The target is the bacterial dihydrolipoyllysine-residue acetyltransferase component of the pyruvate dehydrogenase complex, possibly just one domain of it.

Target sequence: MTKEITLPRLGETMEEGKISKWIIKEGDSFARGQIIAEIETDKTTVELPALEDGTLKKIVAPEGQDTKVGEVIALVE

Starting nanobody, numbered sequentially rather than by an antibody scheme: DVQLQASGGGSVQAGGSLRLSCVASQNIEDFKMMGWYRQVPGSQRERVALIVDDIASYAGSVEGRFTISRDNAKNSIYLQMNNLKPEDSAVYYCRARGRNPYWGQGTQVTVSS

Every structure and outcome here is a computational prediction, not a measurement.

Problem 1. The starting nanobody is the baseline. What does mutating its V to A at position 52, in CDR2, do?

Solution. Predicted binding is far weaker. V52 rests against the target's K58 and L75, while the alanine variant has no reliable pose. Losing valine's methyl groups probably leaves a gap.

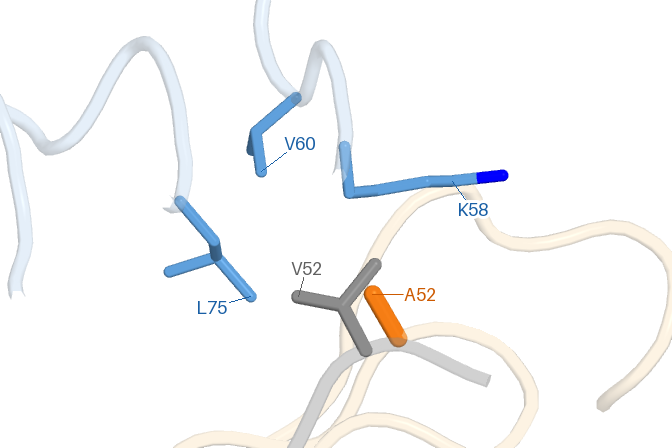
V to A at position 52, with the old side chain gray, the new one orange, and target K58, V60 and L75 blue. Each close-up shows one of several predicted models, with close polar atoms joined by dashes; the text goes by what most predictions agree on, which may be fewer bonds.

Problem 2. How does the binder fare with K to V at position 32 and S to T at 57?

Solution. It ranks far worse. In CDR1, K32 hydrogen-bonds to the target's I59 backbone, and in CDR2, S57 does so to target E4 and the T2 backbone. The variant cannot be placed confidently, and either mutation could be responsible.

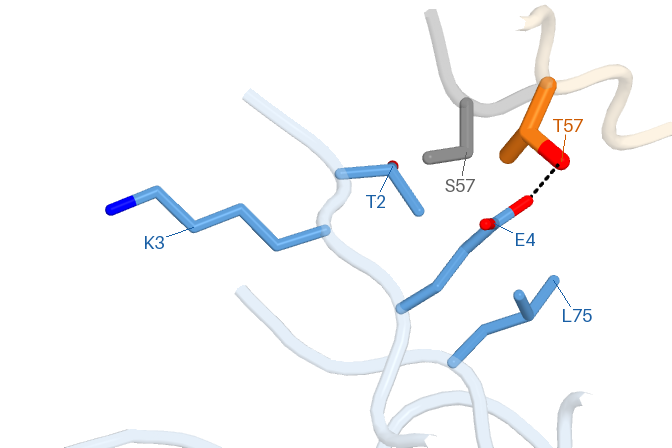
S to T at position 57, near target T2, K3, E4 and L75.

Problem 3. What follows from M to E at position 33 and R to A at 99?

Solution. The variant scores above the baseline and replaces it. In CDR1, M33's packing on target V60 and V72 gives way to a glutamate near the like-charged target E71. In CDR3, R99 has no steady contact and A99 only grazes target Q65. Binder L50 now reaches target V72 and binder V52 reaches V60, so improved seating may outweigh the repulsion. Neither mutation can be credited alone.

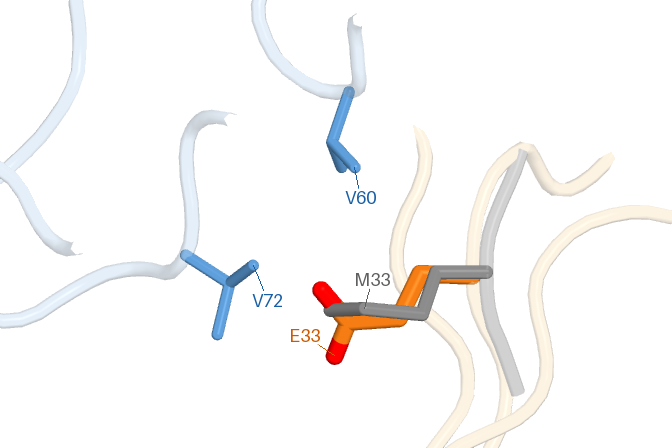
M to E at position 33, beside target V60 and V72.

Problem 4. What about L to F at position 50, I to L at 55 and A to S at 99?

Solution. The design scores far below the baseline, with no dependable pose. In CDR2, L50 lies on target V72, and I55 on target K57, K58 and L75. Reshaping these side chains may spoil the fit, though the mutations' effects cannot be separated.

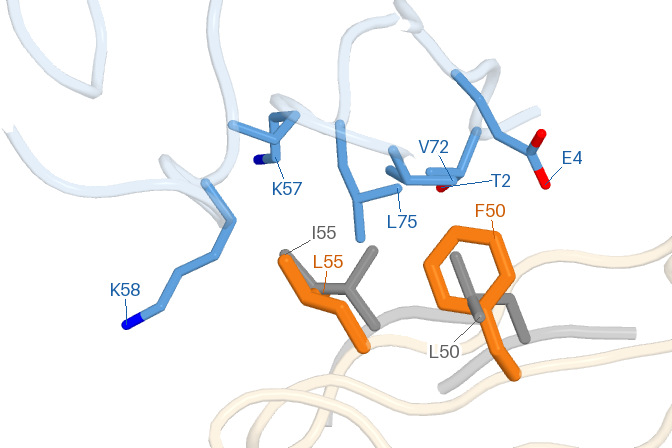
L to F at position 50 and I to L at 55, near target K57, K58, V72 and L75.

Problem 5. What does L to Y at position 50 do alone?

Solution. It ranks far worse, and its placement is uncertain. Leucine's nonpolar tip suits target V72, where a rigid ring with a hydroxyl probably fits poorly.

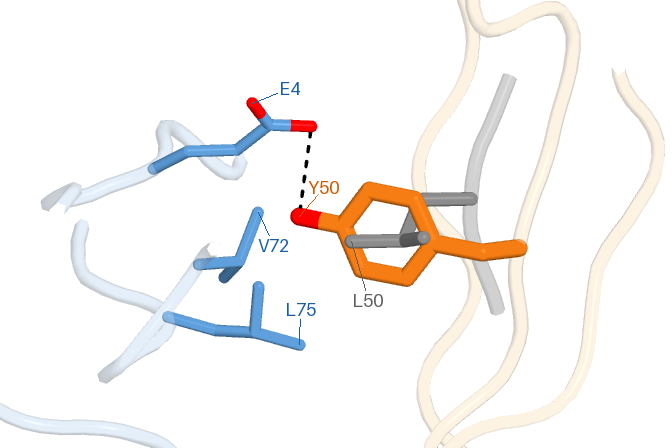
L to Y at position 50, near target E4, V72 and L75.

Problem 6. How do L to R at position 50, V to A at 52 and G to L at 98 fare?

Solution. Predicted binding is much weaker, and no convincing complex forms. Arginine replaces a hydrophobic partner of target V72, and alanine repeats the costly mutation of trial 1. In CDR3, G98 only brushes target Q65, and its replacement's role is unknown.

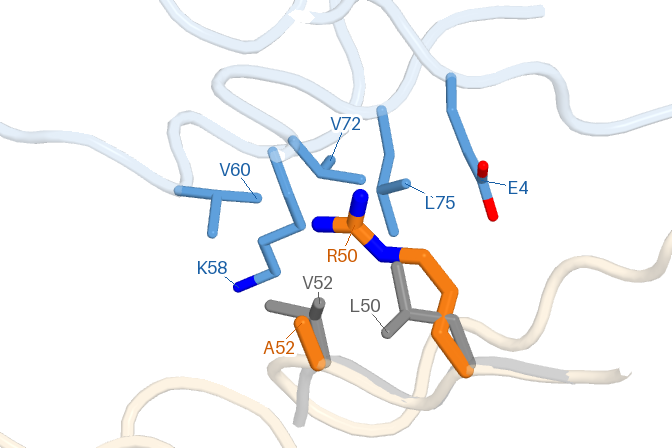
L to R at position 50 and V to A at 52, overlaid on the baseline pose near target K58, V60, V72 and L75.

Problem 7. What comes of K to R at position 32, R to I at 95 and R to Q at 97?

Solution. The variant scores far below the baseline and lacks a reliable pose. Both CDR3 arginines form salt bridges with target E71, and R97 also hydrogen-bonds to the target's V72 backbone. Removing their charge is a plausible cause, though not an isolated one.

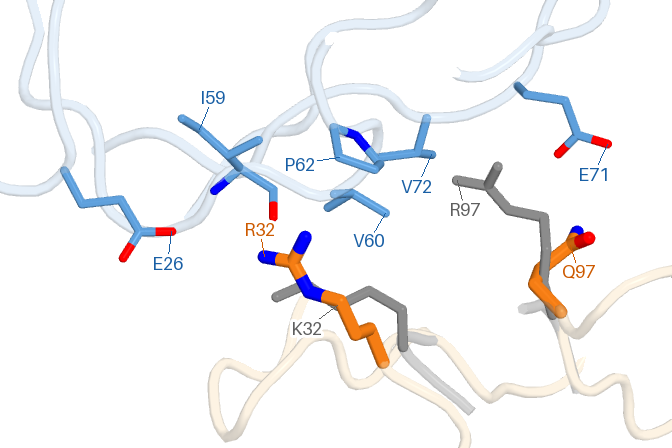
R to Q at position 97 and K to R at 32, overlaid on the baseline pose near target I59, V60, E71 and V72.

Problem 8. And L to K at position 50 with S to E at 57?

Solution. This ranks far worse, with no trustworthy pose. Lysine would bring charge to the nonpolar target V72, and glutamate might repel target E4, which S57 hydrogen-bonds to. Either could be costly.

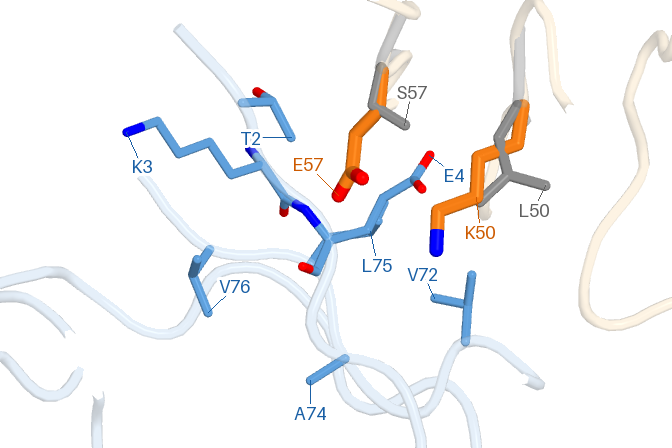
L to K at position 50 and S to E at 57, overlaid on the baseline pose near target T2, E4 and V72.

Problem 9. What is the effect of S to Y at position 57?

Solution. Predicted binding is weaker. Tyrosine keeps contact with target T2 and E4 and adds K3, but the hydrogen bond to E4 goes, and binder I55 leaves target K57. The ring's bulk may shift the loop.

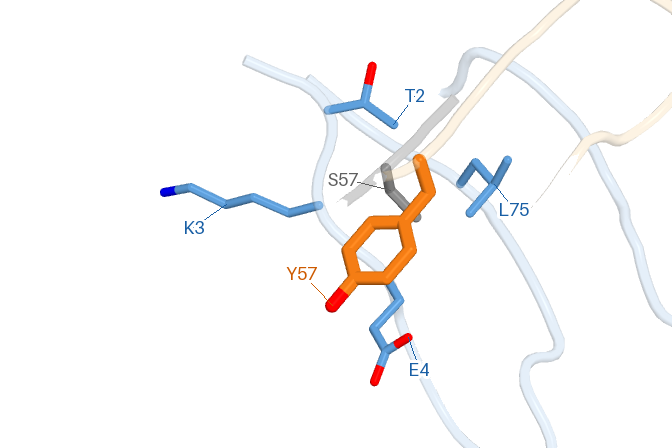
S to Y at position 57, beside target T2, K3 and E4.

Problem 10. How do K to R at position 32, I to T at 55 and S to D at 57 compare?

Solution. Together they score far below the baseline. R32 keeps the bond to the target's I59 backbone but approaches the positive target K58, which T55 no longer touches. D57 trades a hydrogen bond to target E4 for an encounter between acids. Repulsion and lost packing may both contribute.

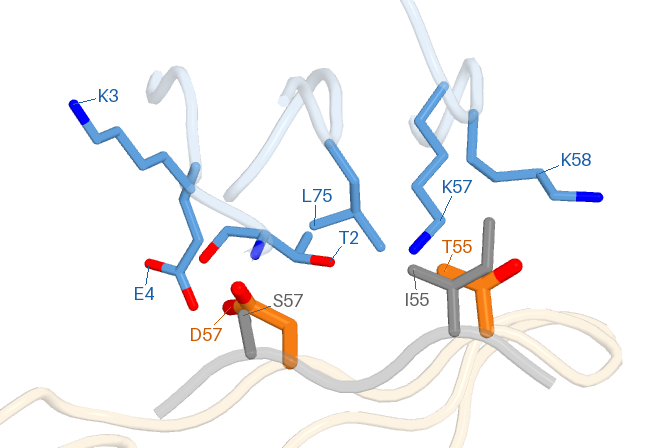
I to T at position 55 and S to D at 57, near target E4, K57, K58 and L75.

Problem 11. What about L to I at position 50, I to V at 55 and R to L at 95?

Solution. The design ranks far worse and cannot be positioned reliably. The CDR2 mutations stay hydrophobic but alter shape, while leucine cannot replace R95's salt bridge to target E71. The blame cannot be apportioned.

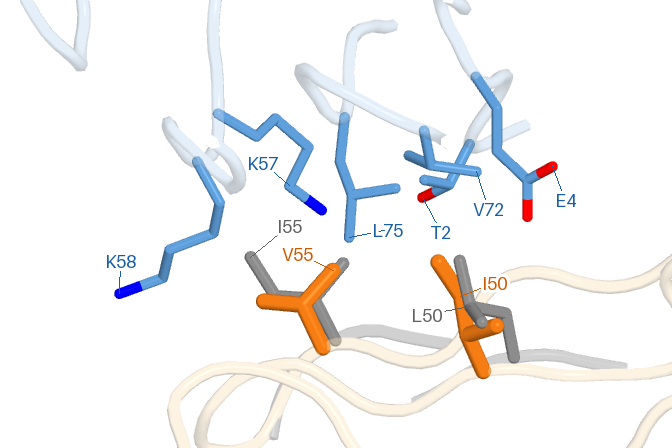
L to I at position 50 and I to V at 55, near target K58, V72 and L75.

Problem 12. What does K to I at position 32 do?

Solution. Predicted binding is stronger, making this the new baseline. The hydrogen bond to the target's I59 backbone disappears, I32 lightly touches target V60, P62 and Q65, and binder E33 settles against V60. A hydrophobic side chain may suit this largely nonpolar patch better than a charge.

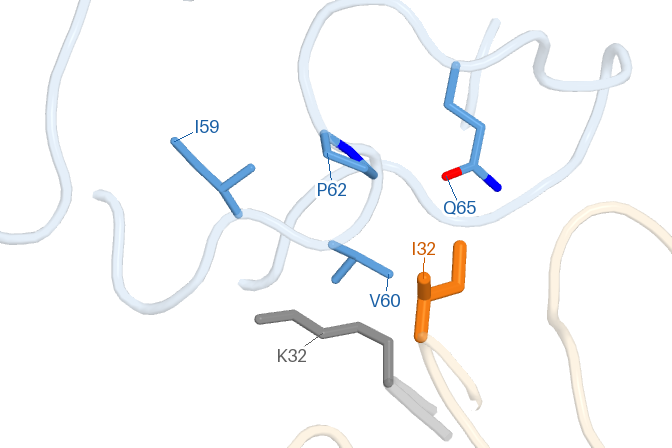
K to I at position 32, near target I59, V60, P62 and Q65.

Problem 13. How do V to L at position 52, R to K at 95 and A to I at 99 fare?

Solution. They score far below the baseline, leaving the pose unresolved. Leucine may crowd valine's site among target K58, V60 and L75, and lysine may pair differently with target E71. No single cause is established.

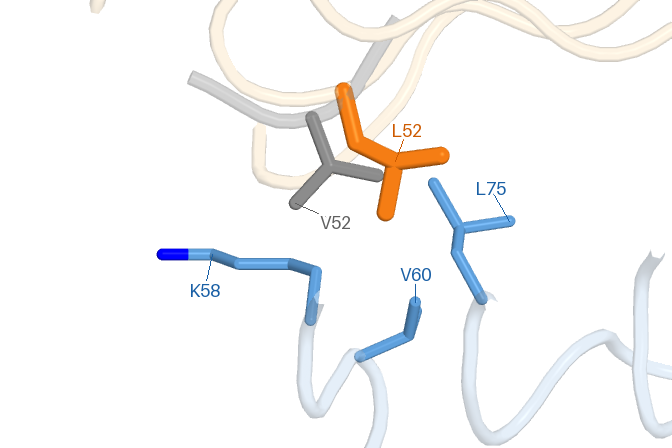
V to L at position 52, near target K58, V60 and L75.

Problem 14. What follows from S to A at position 57?

Solution. It ranks about level, and the baseline stays. Alanine still lies against target T2 and E4 but cannot hydrogen-bond to E4. Small size apparently matters more than that bond.

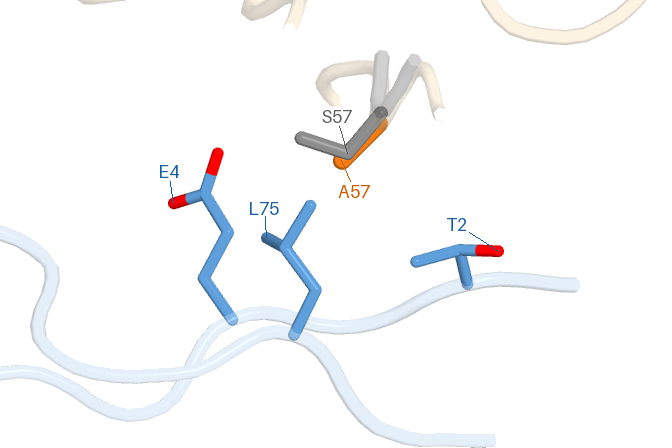
S to A at position 57, near target T2, E4 and L75.

Problem 15. And I to Y at position 55?

Solution. It ranks worse. Tyrosine keeps target K57 and K58 but loses L75, suggesting that this hydrophobic contact matters.

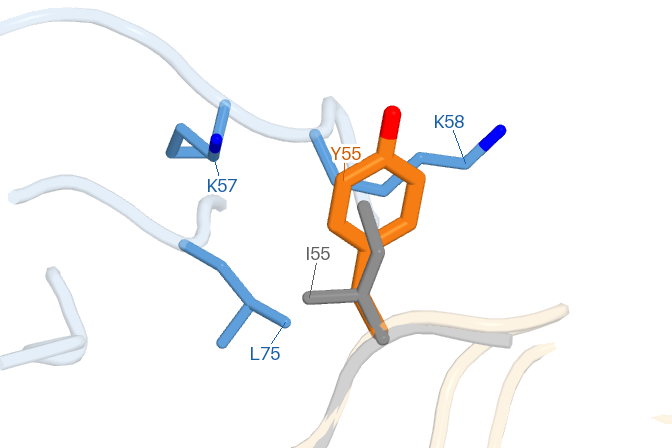
I to Y at position 55, near target K57, K58 and L75.

Problem 16. What comes of I to V at position 55, A to T at 56 and G to S at 98?

Solution. The variant scores above the baseline and takes its place. V55 gives up target K57 but keeps K58 and L75. T56 skims target T2 as alanine did, and S98 retains glycine's backbone hydrogen bond to target Q65. These contacts neither explain the gain nor identify its source.

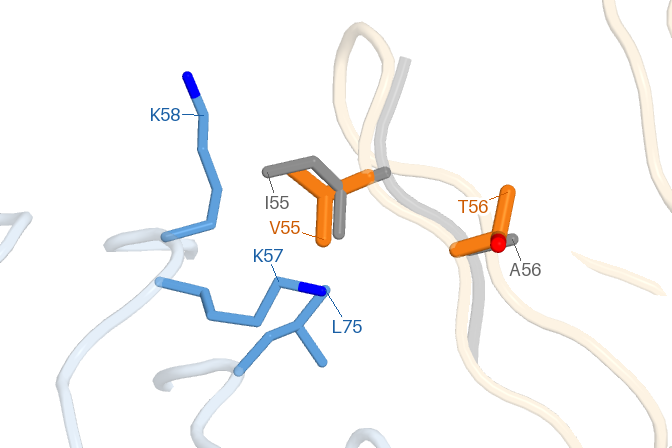
I to V at position 55 and A to T at 56, near target K57, K58 and L75.

Problem 17. What does E to L at position 33 do?

Solution. Predicted binding is far weaker. Leucine removes the like charge near target E71 and touches both V60 and V72, as methionine did. However, binder L50 loses target V72 and binder V52 loses V60, reversing gains from trial 3. A hydrophobic residue here seems to displace CDR2.

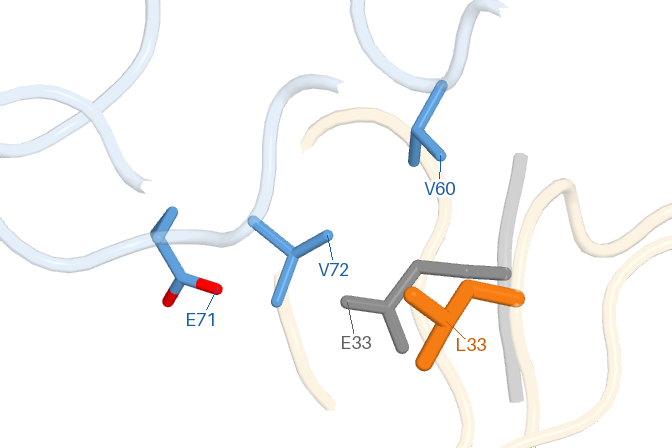
E to L at position 33, near target V60, E71 and V72.

Problem 18. What about E to L at position 33, D to S at 53 and S to W at 57?

Solution. The design ranks far worse. Binder L50 again loses target V72, and serine forfeits D53's salt bridge to target K58. W57 spreads across target T2, K3, E4 and L75 without rescuing the design. Since L33 is damaging alone, the other mutations' costs are unclear.

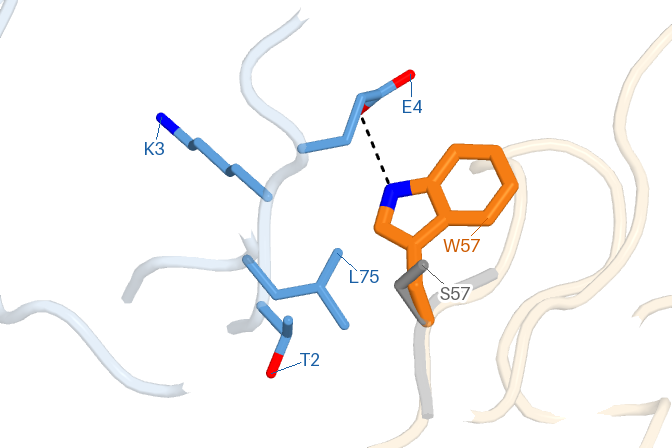
S to W at position 57, beside target T2, K3, E4 and L75.

Problem 19. How do V to I at position 52 and R to H at 97 fare?

Solution. They score far below the baseline, without a credible pose. Isoleucine adds bulk at an apparently snug site, and mostly neutral histidine is a poor substitute for R97's salt bridge to target E71. Either may explain the drop.

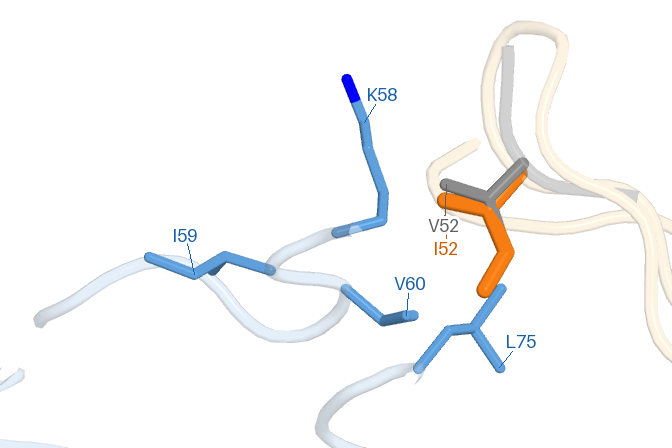
V to I at position 52, overlaid on the baseline pose near target K58, V60 and L75.

The best design comes from trial 16 and carries I32, E33, V55, T56, S98 and A99. It ranks far better than the start, with a confidently predicted interface.

Final sequence: DVQLQASGGGSVQAGGSLRLSCVASQNIEDFIEMGWYRQVPGSQRERVALIVDDVTSYAGSVEGRFTISRDNAKNSIYLQMNNLKPEDSAVYYCRARSANPYWGQGTQVTVSS

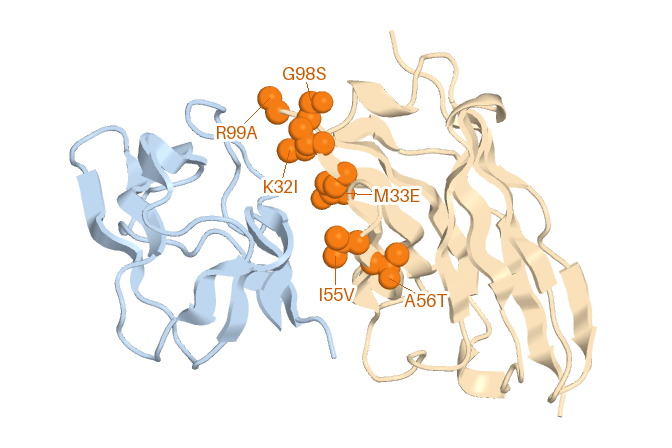
The final complex, with the target pale blue, the binder pale orange and mutated side chains as orange spheres.

The predictions favor compact hydrophobic side chains against target V60, V72, L75 and the stem of K58, supplied by binder L50, V52 and V55. Binder I32 extends this packing to target P62. Around it, the favored design pairs opposite charges: binder R95 and R97 with target E71, binder D53 with target K58, and the framework's R47, never mutated here, with target E4. Binder position 57 does best with serine or alanine, and position 33 with glutamate, despite the nearby acid.

The predictions disfavor tyrosine at binder positions 50, 55 and 57, alanine at 52 and leucine at 33. Replacing the CDR3 arginines at 95 and 97, enlarging V52, or putting charge at 50 or 57 also looks risky, although that evidence comes only from combined mutations.